Q: A tyrosine in a loop of the target lies against several loops of a nanobody. The target is a plant oxidoreductase FAD/NAD(P)-binding domain-containing protein, possibly just one domain of it.

Target sequence: MYVQDKIEEYSDEIFKLLDNGVHIYFCGLKGMMPGIQDSLKKVAEQRGESWEQKLSQLKKNKRWHVEVY

Starting nanobody: QVQLQESGGGLVQPGGSLRLSCAASGSTSSILSLGWYRQDPGKGRELVALIFHHFFLAYAGSVKGRFTISRDNAKNTVYLEMSSLKPEDTAVYYCNAKLIISPGEHEDFWGQGTQVTVSS

Predicted structure:
Amino acid sequence: MYVQDKIEEYSDEIFKLLDNGVHIYFCGLKGMMPGIQDSLKKVAEQRGESWEQKLSQLKKNKRWHVEVY
Amino acid sequence: QVQLQESGGGLVQPGGSLRLSCAASGSTSSILSLGWYRQDPGKGRELVALIFHHFFLAYAGSVKGRFTISRDNAKNTVYLEMSSLKPEDTAVYYCNAKLIISPGEHEDFWGQGTQVTVSS
């Protein structure tokens, strides 16, 4: 099971966390980000939401943090 | 089935530091996430910090910048480094593991809790 598949398994939990005002950190390899972003976009669409819009608000509120290497 | 063993709680003065540990044993290959929740008497448990596979972390806003979660892959152990502790951090801290039971079906496992008290 790949990382993006695990994100899809976690999807409702991740979105519950995001709705509760948590700060999210991604700390990993840069090459993993497209798959993670695609999975979150897919889950957002299933919920009737825009991931791009949600991510923009998370970044504006300083709740989304990326430290890739 | 997963067993969770917490340690590291105690009494500390405001501004102090503690390190909590949680060792996971049993069927650990199904673990989606490991983390820490805390609970005041008469209230529900609230998320403190959570780690998915060492690269995706979540922190409650109230602890951001003061607490750090980390994981030792080889030992299936998660740590919570707590610094700049405040009286409002006083709570029972519970280790949590969320496991995949089947696609889309998850189950939470909990430790017995460790008391953290921040008081003069």

How does the binder sit?

A: Every structure and binding verdict here comes from computation, not measurement. With residues numbered sequentially along each chain, that tyrosine is target Tyr10. The binder's CDR2 pairs with the target strand running from His23 to Cys27, while CDR3 lies by target Glu9 and Glu13.

Q: Binder Ala58 grazes target Leu17 and Val22 through Ile24, and binder Tyr59 makes a backbone hydrogen bond with target His23 and rests on Tyr25. Would Ala58Asn with Tyr59Glu leave binding unaffected?

A: No, predicted binding drops sharply, so the start remains the running best. No reliable pose emerges. Polar side chains may suit this largely hydrophobic stretch poorly, but either swap could be responsible.

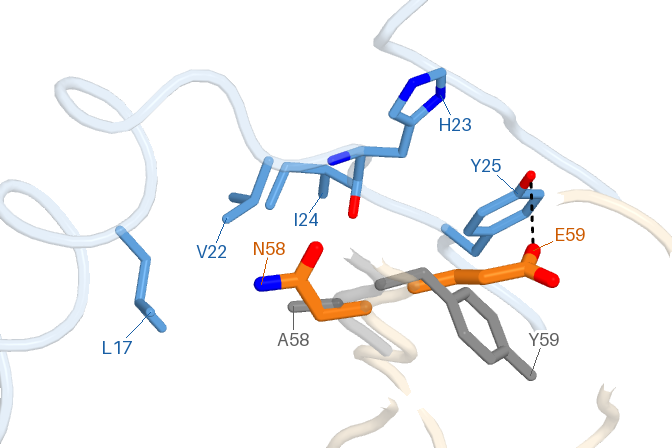
Ala58Asn and Tyr59Glu near target Val22, His23 and Tyr25, with old side chains gray, new ones orange and target residues blue. Dashes in these pictures mark polar contacts in a single prediction; the description keeps to bonds found in a majority of the models.

Q: Binder His53 leans on target Lys6. Does His53Phe leave affinity intact?

A: Predicted affinity actually increases, making this the running best. Phe53 keeps Lys6 and adds target Tyr2, while binder Leu50 and Phe52 reach target Leu17 and Ile14, though some other contacts lapse. A nonpolar ring plausibly packs better against the tyrosine and the lysine's carbon chain.

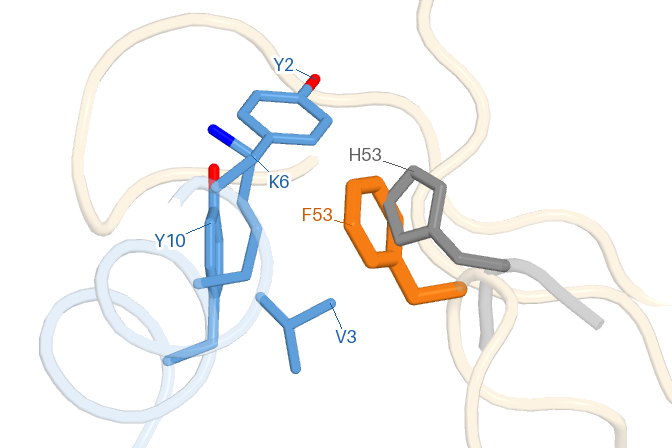
His53Phe beside target Tyr2, Val3, Lys6 and Tyr10.

Q: Binder Pro103 touches target Glu9. Is Pro103Ile a stronger binder than the running best?

A: No, it is predicted to be about equivalent and is not kept. Isoleucine touches Glu9 too, suggesting that proline's rigid ring is dispensable.

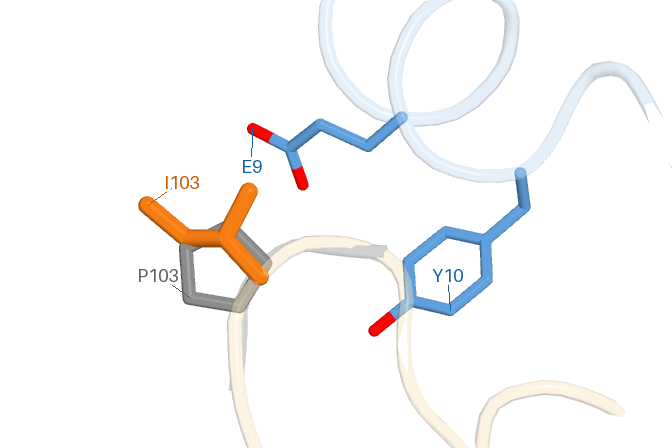
Pro103Ile beside target Glu9 and Tyr10.

Q: Binder Phe56 nestles among target Ile14, Leu17, Ile24 and Phe26, and binder Ala58 meets target Val22. Do Phe56Val and Ala58Gln render the binder less effective?

A: Yes, far less in the prediction, and no dependable pose is found. Valine probably underfills the hydrophobic patch, and glutamine may crowd the strand, but their effects cannot be separated.

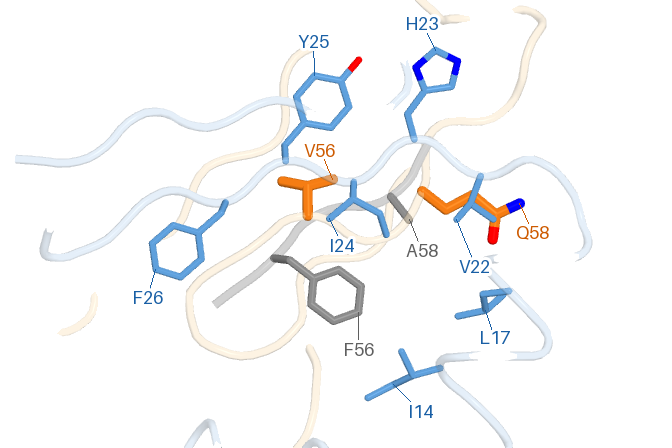
Phe56Val and Ala58Gln near target Ile14, Leu17, Val22, Ile24 and Phe26.

Q: Binder Leu32 lies against target Tyr10, and binder Phe53 against target Tyr2 and Lys6. Is binding gained or reduced with Leu32Phe and Phe53Tyr?

A: Reduced, as modelled. Phe32 keeps Tyr10, and Tyr53 hydrogen-bonds to the Lys6 backbone and trades Tyr2 for Tyr10. Binder Phe56, however, leaves target Ile14 and Leu17 for Ile36, so the added bulk may unsettle the hydrophobic packing.

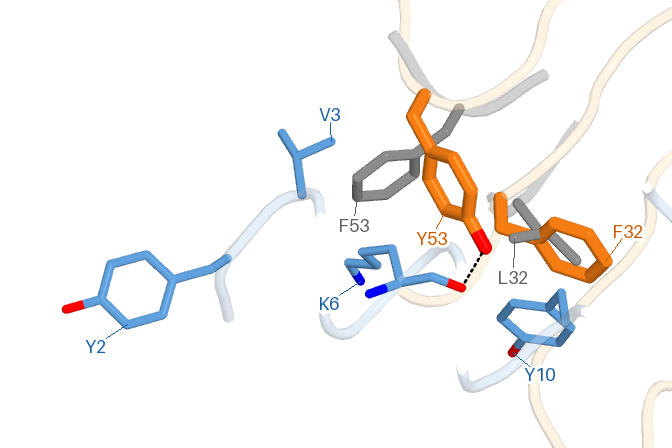
Leu32Phe and Phe53Tyr near target Tyr2, Lys6 and Tyr10.

Q: Binder Leu57 pairs through its backbone with target Tyr25, and binder Pro103 meets target Glu9. Is binding impaired by Leu57Arg with Pro103Tyr?

A: No, predicted binding is preserved, and the running best stands. Both contacts survive. A backbone bond needs no particular side chain, which probably explains why arginine is tolerated.

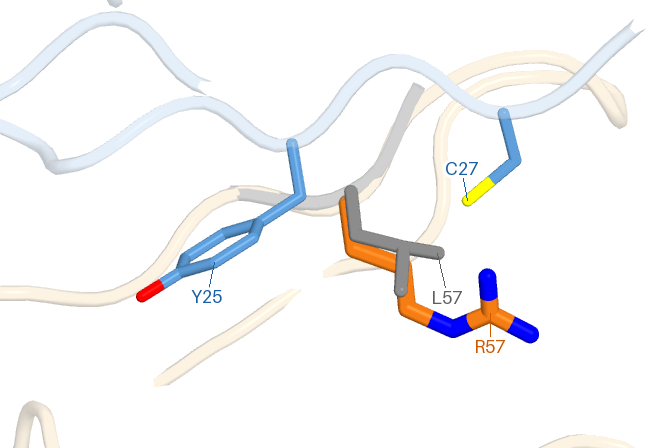
Leu57Arg beside target Tyr25 and Cys27.

Q: Binder Tyr59 holds target His23 and Tyr25, while binder Gly104 only brushes target Glu9 and Tyr10. Would Tyr59His with Gly104Met leave binding unaffected?

A: No, computed binding falls. His59 retains both contacts, but Met104 finds no lasting partner, and binder Phe52 and Phe56 lose target Ile14. The smaller ring or the loss of glycine's flexibility could be the cause.

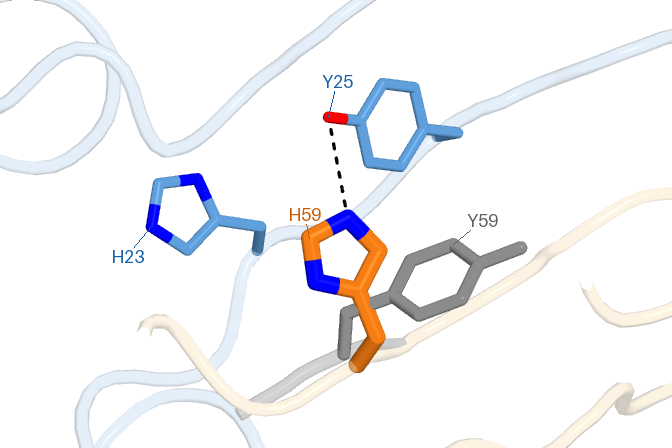
Tyr59His beside target His23 and Tyr25.

Q: Binder Phe53 contacts target Tyr2 and Lys6, and the backbone of binder Glu105 hydrogen-bonds to target Tyr10. Do Phe53Asp and Glu105Arg leave affinity intact?

A: Yes, predicted affinity is about the same, so neither is adopted. Asp53 forms a salt bridge with Lys6, while Arg105 merely skims target Glu9 and CDR3 loses several Tyr10 contacts. The charge pair may offset those losses.

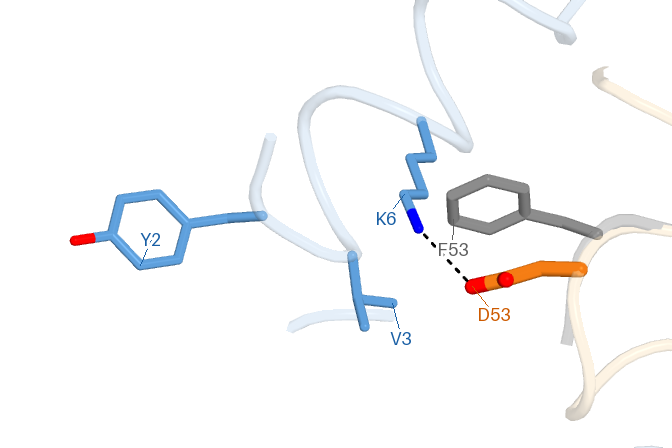
Phe53Asp beside target Tyr2, Val3 and Lys6.

Q: Binder Phe55 touches target Val3, Ile7 and Phe26 and pairs with the Cys27 backbone, and binder Phe56 fills the hydrophobic patch. Is Phe55Tyr with Phe56Asp stronger than the running best?

A: No, it is predicted to be weaker. The pose shifts, leaving Tyr55 in only faint contact with target Cys27 and Gly28, while Asp56 hydrogen-bonds to target Tyr10 and the Cys27 backbone. A charge probably cannot settle where phenylalanine sits, although Tyr55 may contribute.

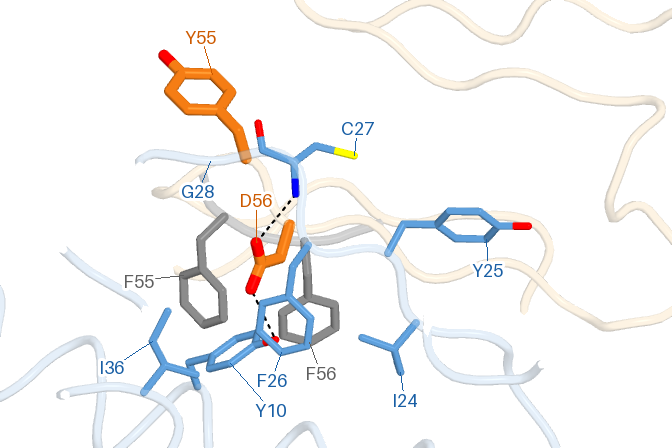
Phe55Tyr and Phe56Asp near target Tyr10, Ile24, Phe26, Cys27 and Gly28.

Q: Binder Tyr59 bonds to the target His23 backbone and lies on Tyr25. Does Tyr59Arg alone render the binder less effective?

A: Yes, less effective by prediction. Arg59 keeps both contacts and even adds a hydrogen bond to Tyr25, so the contacts don't explain the drop. Perhaps a flexible, charged chain is a poor substitute for a flat ring.

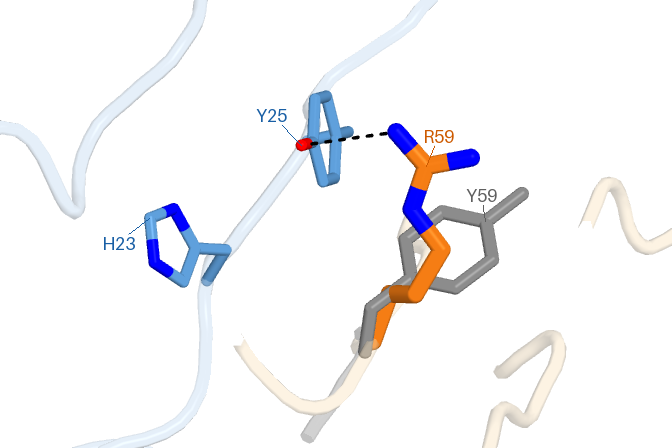
Tyr59Arg beside target His23 and Tyr25.

Q: Binder Phe56 contacts target Ile14, Leu17, Ile24 and Phe26, and binder Glu105 bonds through its backbone to target Tyr10. Is binding gained or reduced with Phe56Tyr and Glu105Lys?

A: Greatly reduced, in the model. Tyr56 keeps only Ile24 and Phe26, Lys105 has no stable contact, and binder Ser102 and His106 lose hydrogen bonds to target Tyr10 and Glu13. Since a positive charge at 105 is tolerated in the Asp53 candidate, suspicion leans toward the hydroxyl in a greasy site.

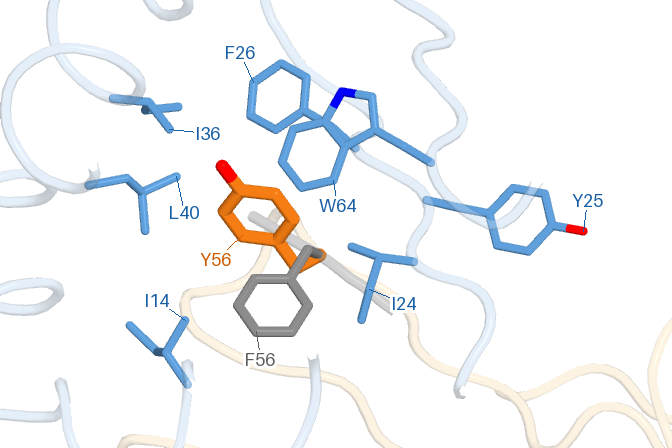
Phe56Tyr among target Ile14, Ile24, Phe26 and Ile36.

Q: Binder Leu32 rests on target Tyr10, and binder Lys98 just reaches target Glu13. Is binding impaired by Leu32Phe with Lys98Arg?

A: Yes, predicted binding is impaired. Phe32 adds Glu13, and Arg98 stays marginal. Binder Phe56 again abandons target Ile14 and Leu17, as in the earlier Leu32Phe candidate, which implicates the larger residue at 32 without isolating it.

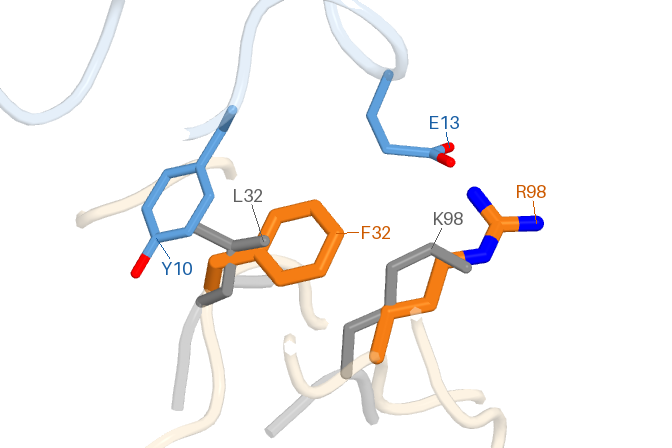
Leu32Phe and Lys98Arg near target Tyr10 and Glu13.

Q: Binder Tyr59 meets target His23 and Tyr25, and binder Gly104 grazes target Glu9 and Tyr10. Would Tyr59Trp with Gly104Leu leave binding unaffected?

A: No, expected binding falls steeply. Trp59 keeps the strand contacts, Leu104 holds nothing consistently, and binder Phe52, Phe55 and Phe56 each lose a hydrophobic partner. Extra bulk at either position may disturb the fit.

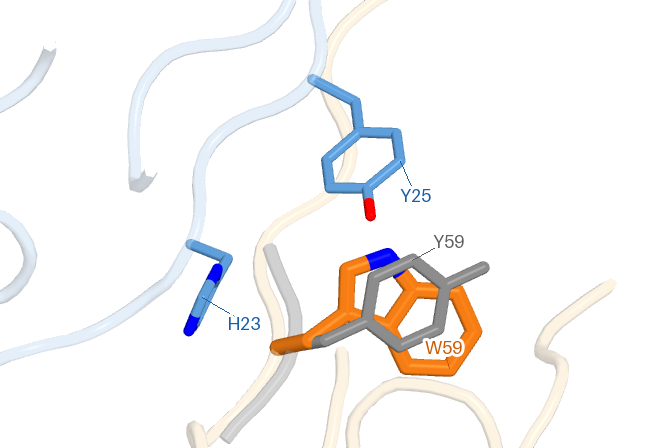
Tyr59Trp beside target His23 and Tyr25.

Q: Binder Phe55 touches target Val3, Ile7 and Phe26 and pairs with Cys27, while binder Ile101 has no regular partner. Do Phe55His and Ile101Thr leave affinity intact?

A: Predicted affinity rises, and both swaps enter the running best. His55 lies against target Phe26 and Met32, keeps the pairing and adds a hydrogen bond to the Cys27 backbone. That bond is a plausible reason, even though binder Phe56 loses target Ile14 and Leu17. Thr101 stays out of contact but could help indirectly.

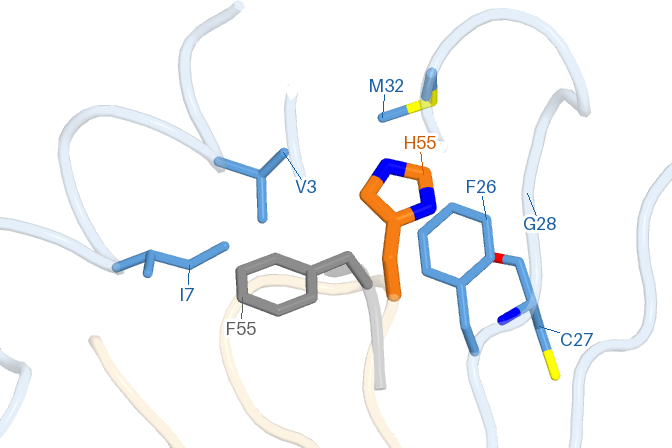
Phe55His near target Val3, Ile7, Phe26, Cys27 and Met32.

Q: In this running best, binder Tyr59 still pairs with target His23 and covers Tyr25. Is Tyr59Ser a stronger binder?

A: No, it is modelled as weaker. Serine keeps the backbone bond but no longer reaches Tyr25, suggesting that the ring itself contributes.

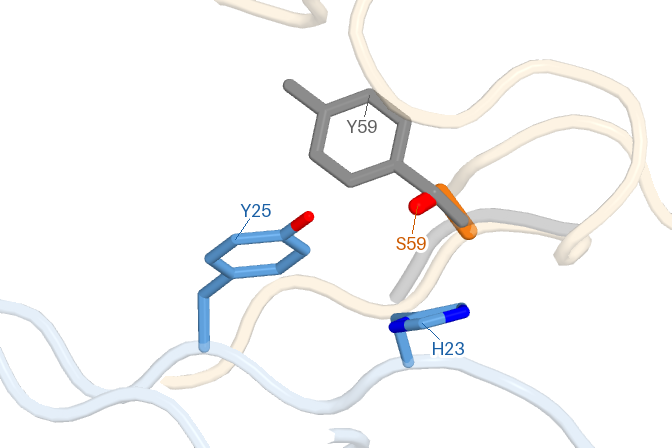
Tyr59Ser beside target His23 and Tyr25.

Q: Binder Leu57 makes only its backbone bond with target Tyr25. Does Leu57Thr render the binder less effective?

A: No, it is predicted to be more effective and becomes the running best. The bond persists, binder Leu32 and Lys98 gain target Lys6 and Glu13, and binder Phe53 loses target Val3. Threonine adds no contact itself, but its branched side chain favors strand geometry and may steady the pairing.

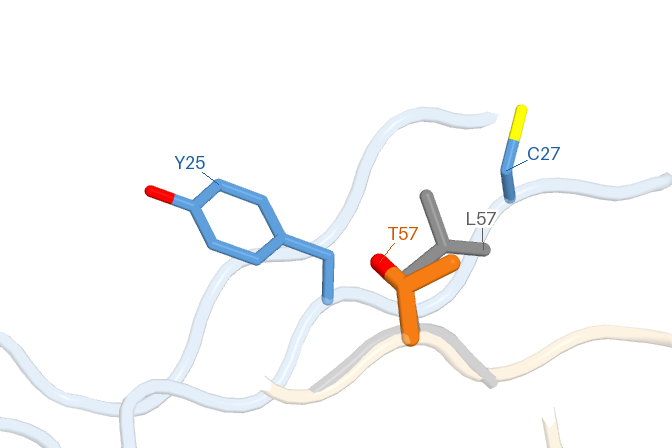
Leu57Thr beside target Tyr25 and Cys27.

Q: The backbone of binder Ser102 hydrogen-bonds to target Tyr10, and binder Pro103 skims target Glu9 and Tyr10. Is binding gained or reduced with Ser102Thr and Pro103Ile?

A: Heavily reduced, by prediction. Neither new residue holds the target, and binder Ile100, Gly104 and Glu105 all lose Tyr10. Pro103Ile alone is neutral in an earlier design, so Thr102, or the two branched neighbors together, probably distorts the loop.

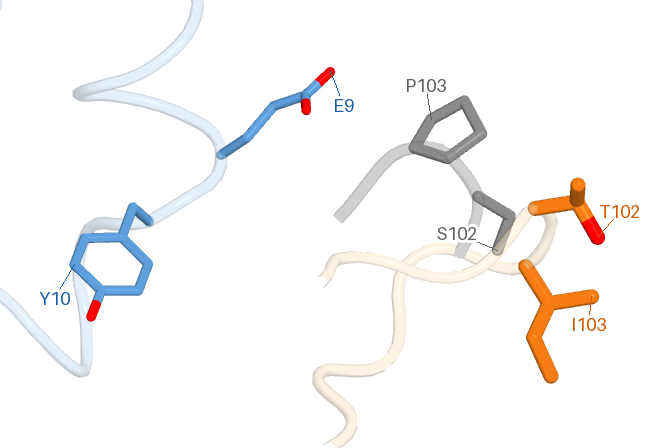
Ser102Thr and Pro103Ile near target Glu9 and Tyr10.

Q: Which design is best overall?

A: The one carrying His53Phe, Phe55His, Leu57Thr and Ile101Thr. Its predicted binding is far better than the start's, with moderate confidence in the interface.

Final sequence: QVQLQESGGGLVQPGGSLRLSCAASGSTSSILSLGWYRQDPGKGRELVALIFFHHFTAYAGSVKGRFTISRDNAKNTVYLEMSSLKPEDTAVYYCNAKLITSPGEHEDFWGQGTQVTVSS

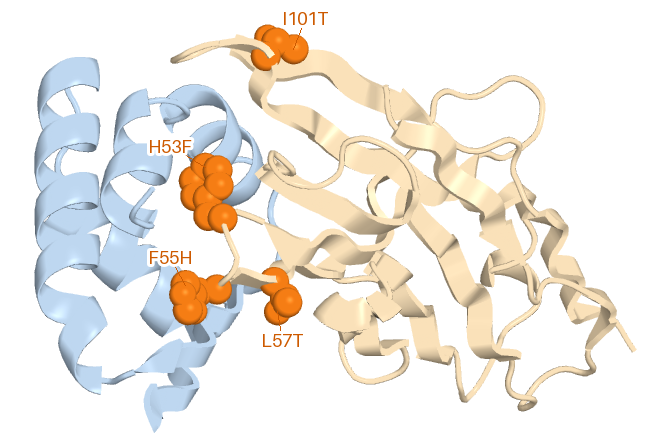
The whole final complex, with the target pale blue, the binder pale orange and side chains that differ from the start as orange spheres.

Q: What does this target want from a binder?

A: The predictions favor a CDR2 whose backbone at 55, 57 and 59 pairs with target Cys27, Tyr25 and His23. Along it, they favor hydrogen-bonding histidine at 55, strand-friendly threonine at 57, small alanine at 58 and tyrosine at 59 to cover target Tyr25. Phenylalanines at binder 52, 53 and 56 cover the hydrophobic surface that includes target Ile7, Ile14, Leu17, Ile24 and Phe26, though a candidate with aspartate at 53, facing target Lys6, holds level.

Target Tyr10 is the other anchor, enclosed by binder Leu32, Ile100 and His106 and bonded by the backbones of Ser102, Gly104 and Glu105. The predictions argue against replacing binder Tyr59 and, less firmly because those swaps come in pairs, against smaller or more polar residues at 56, larger polar ones at 58, and added bulk at 32, 102 or 104.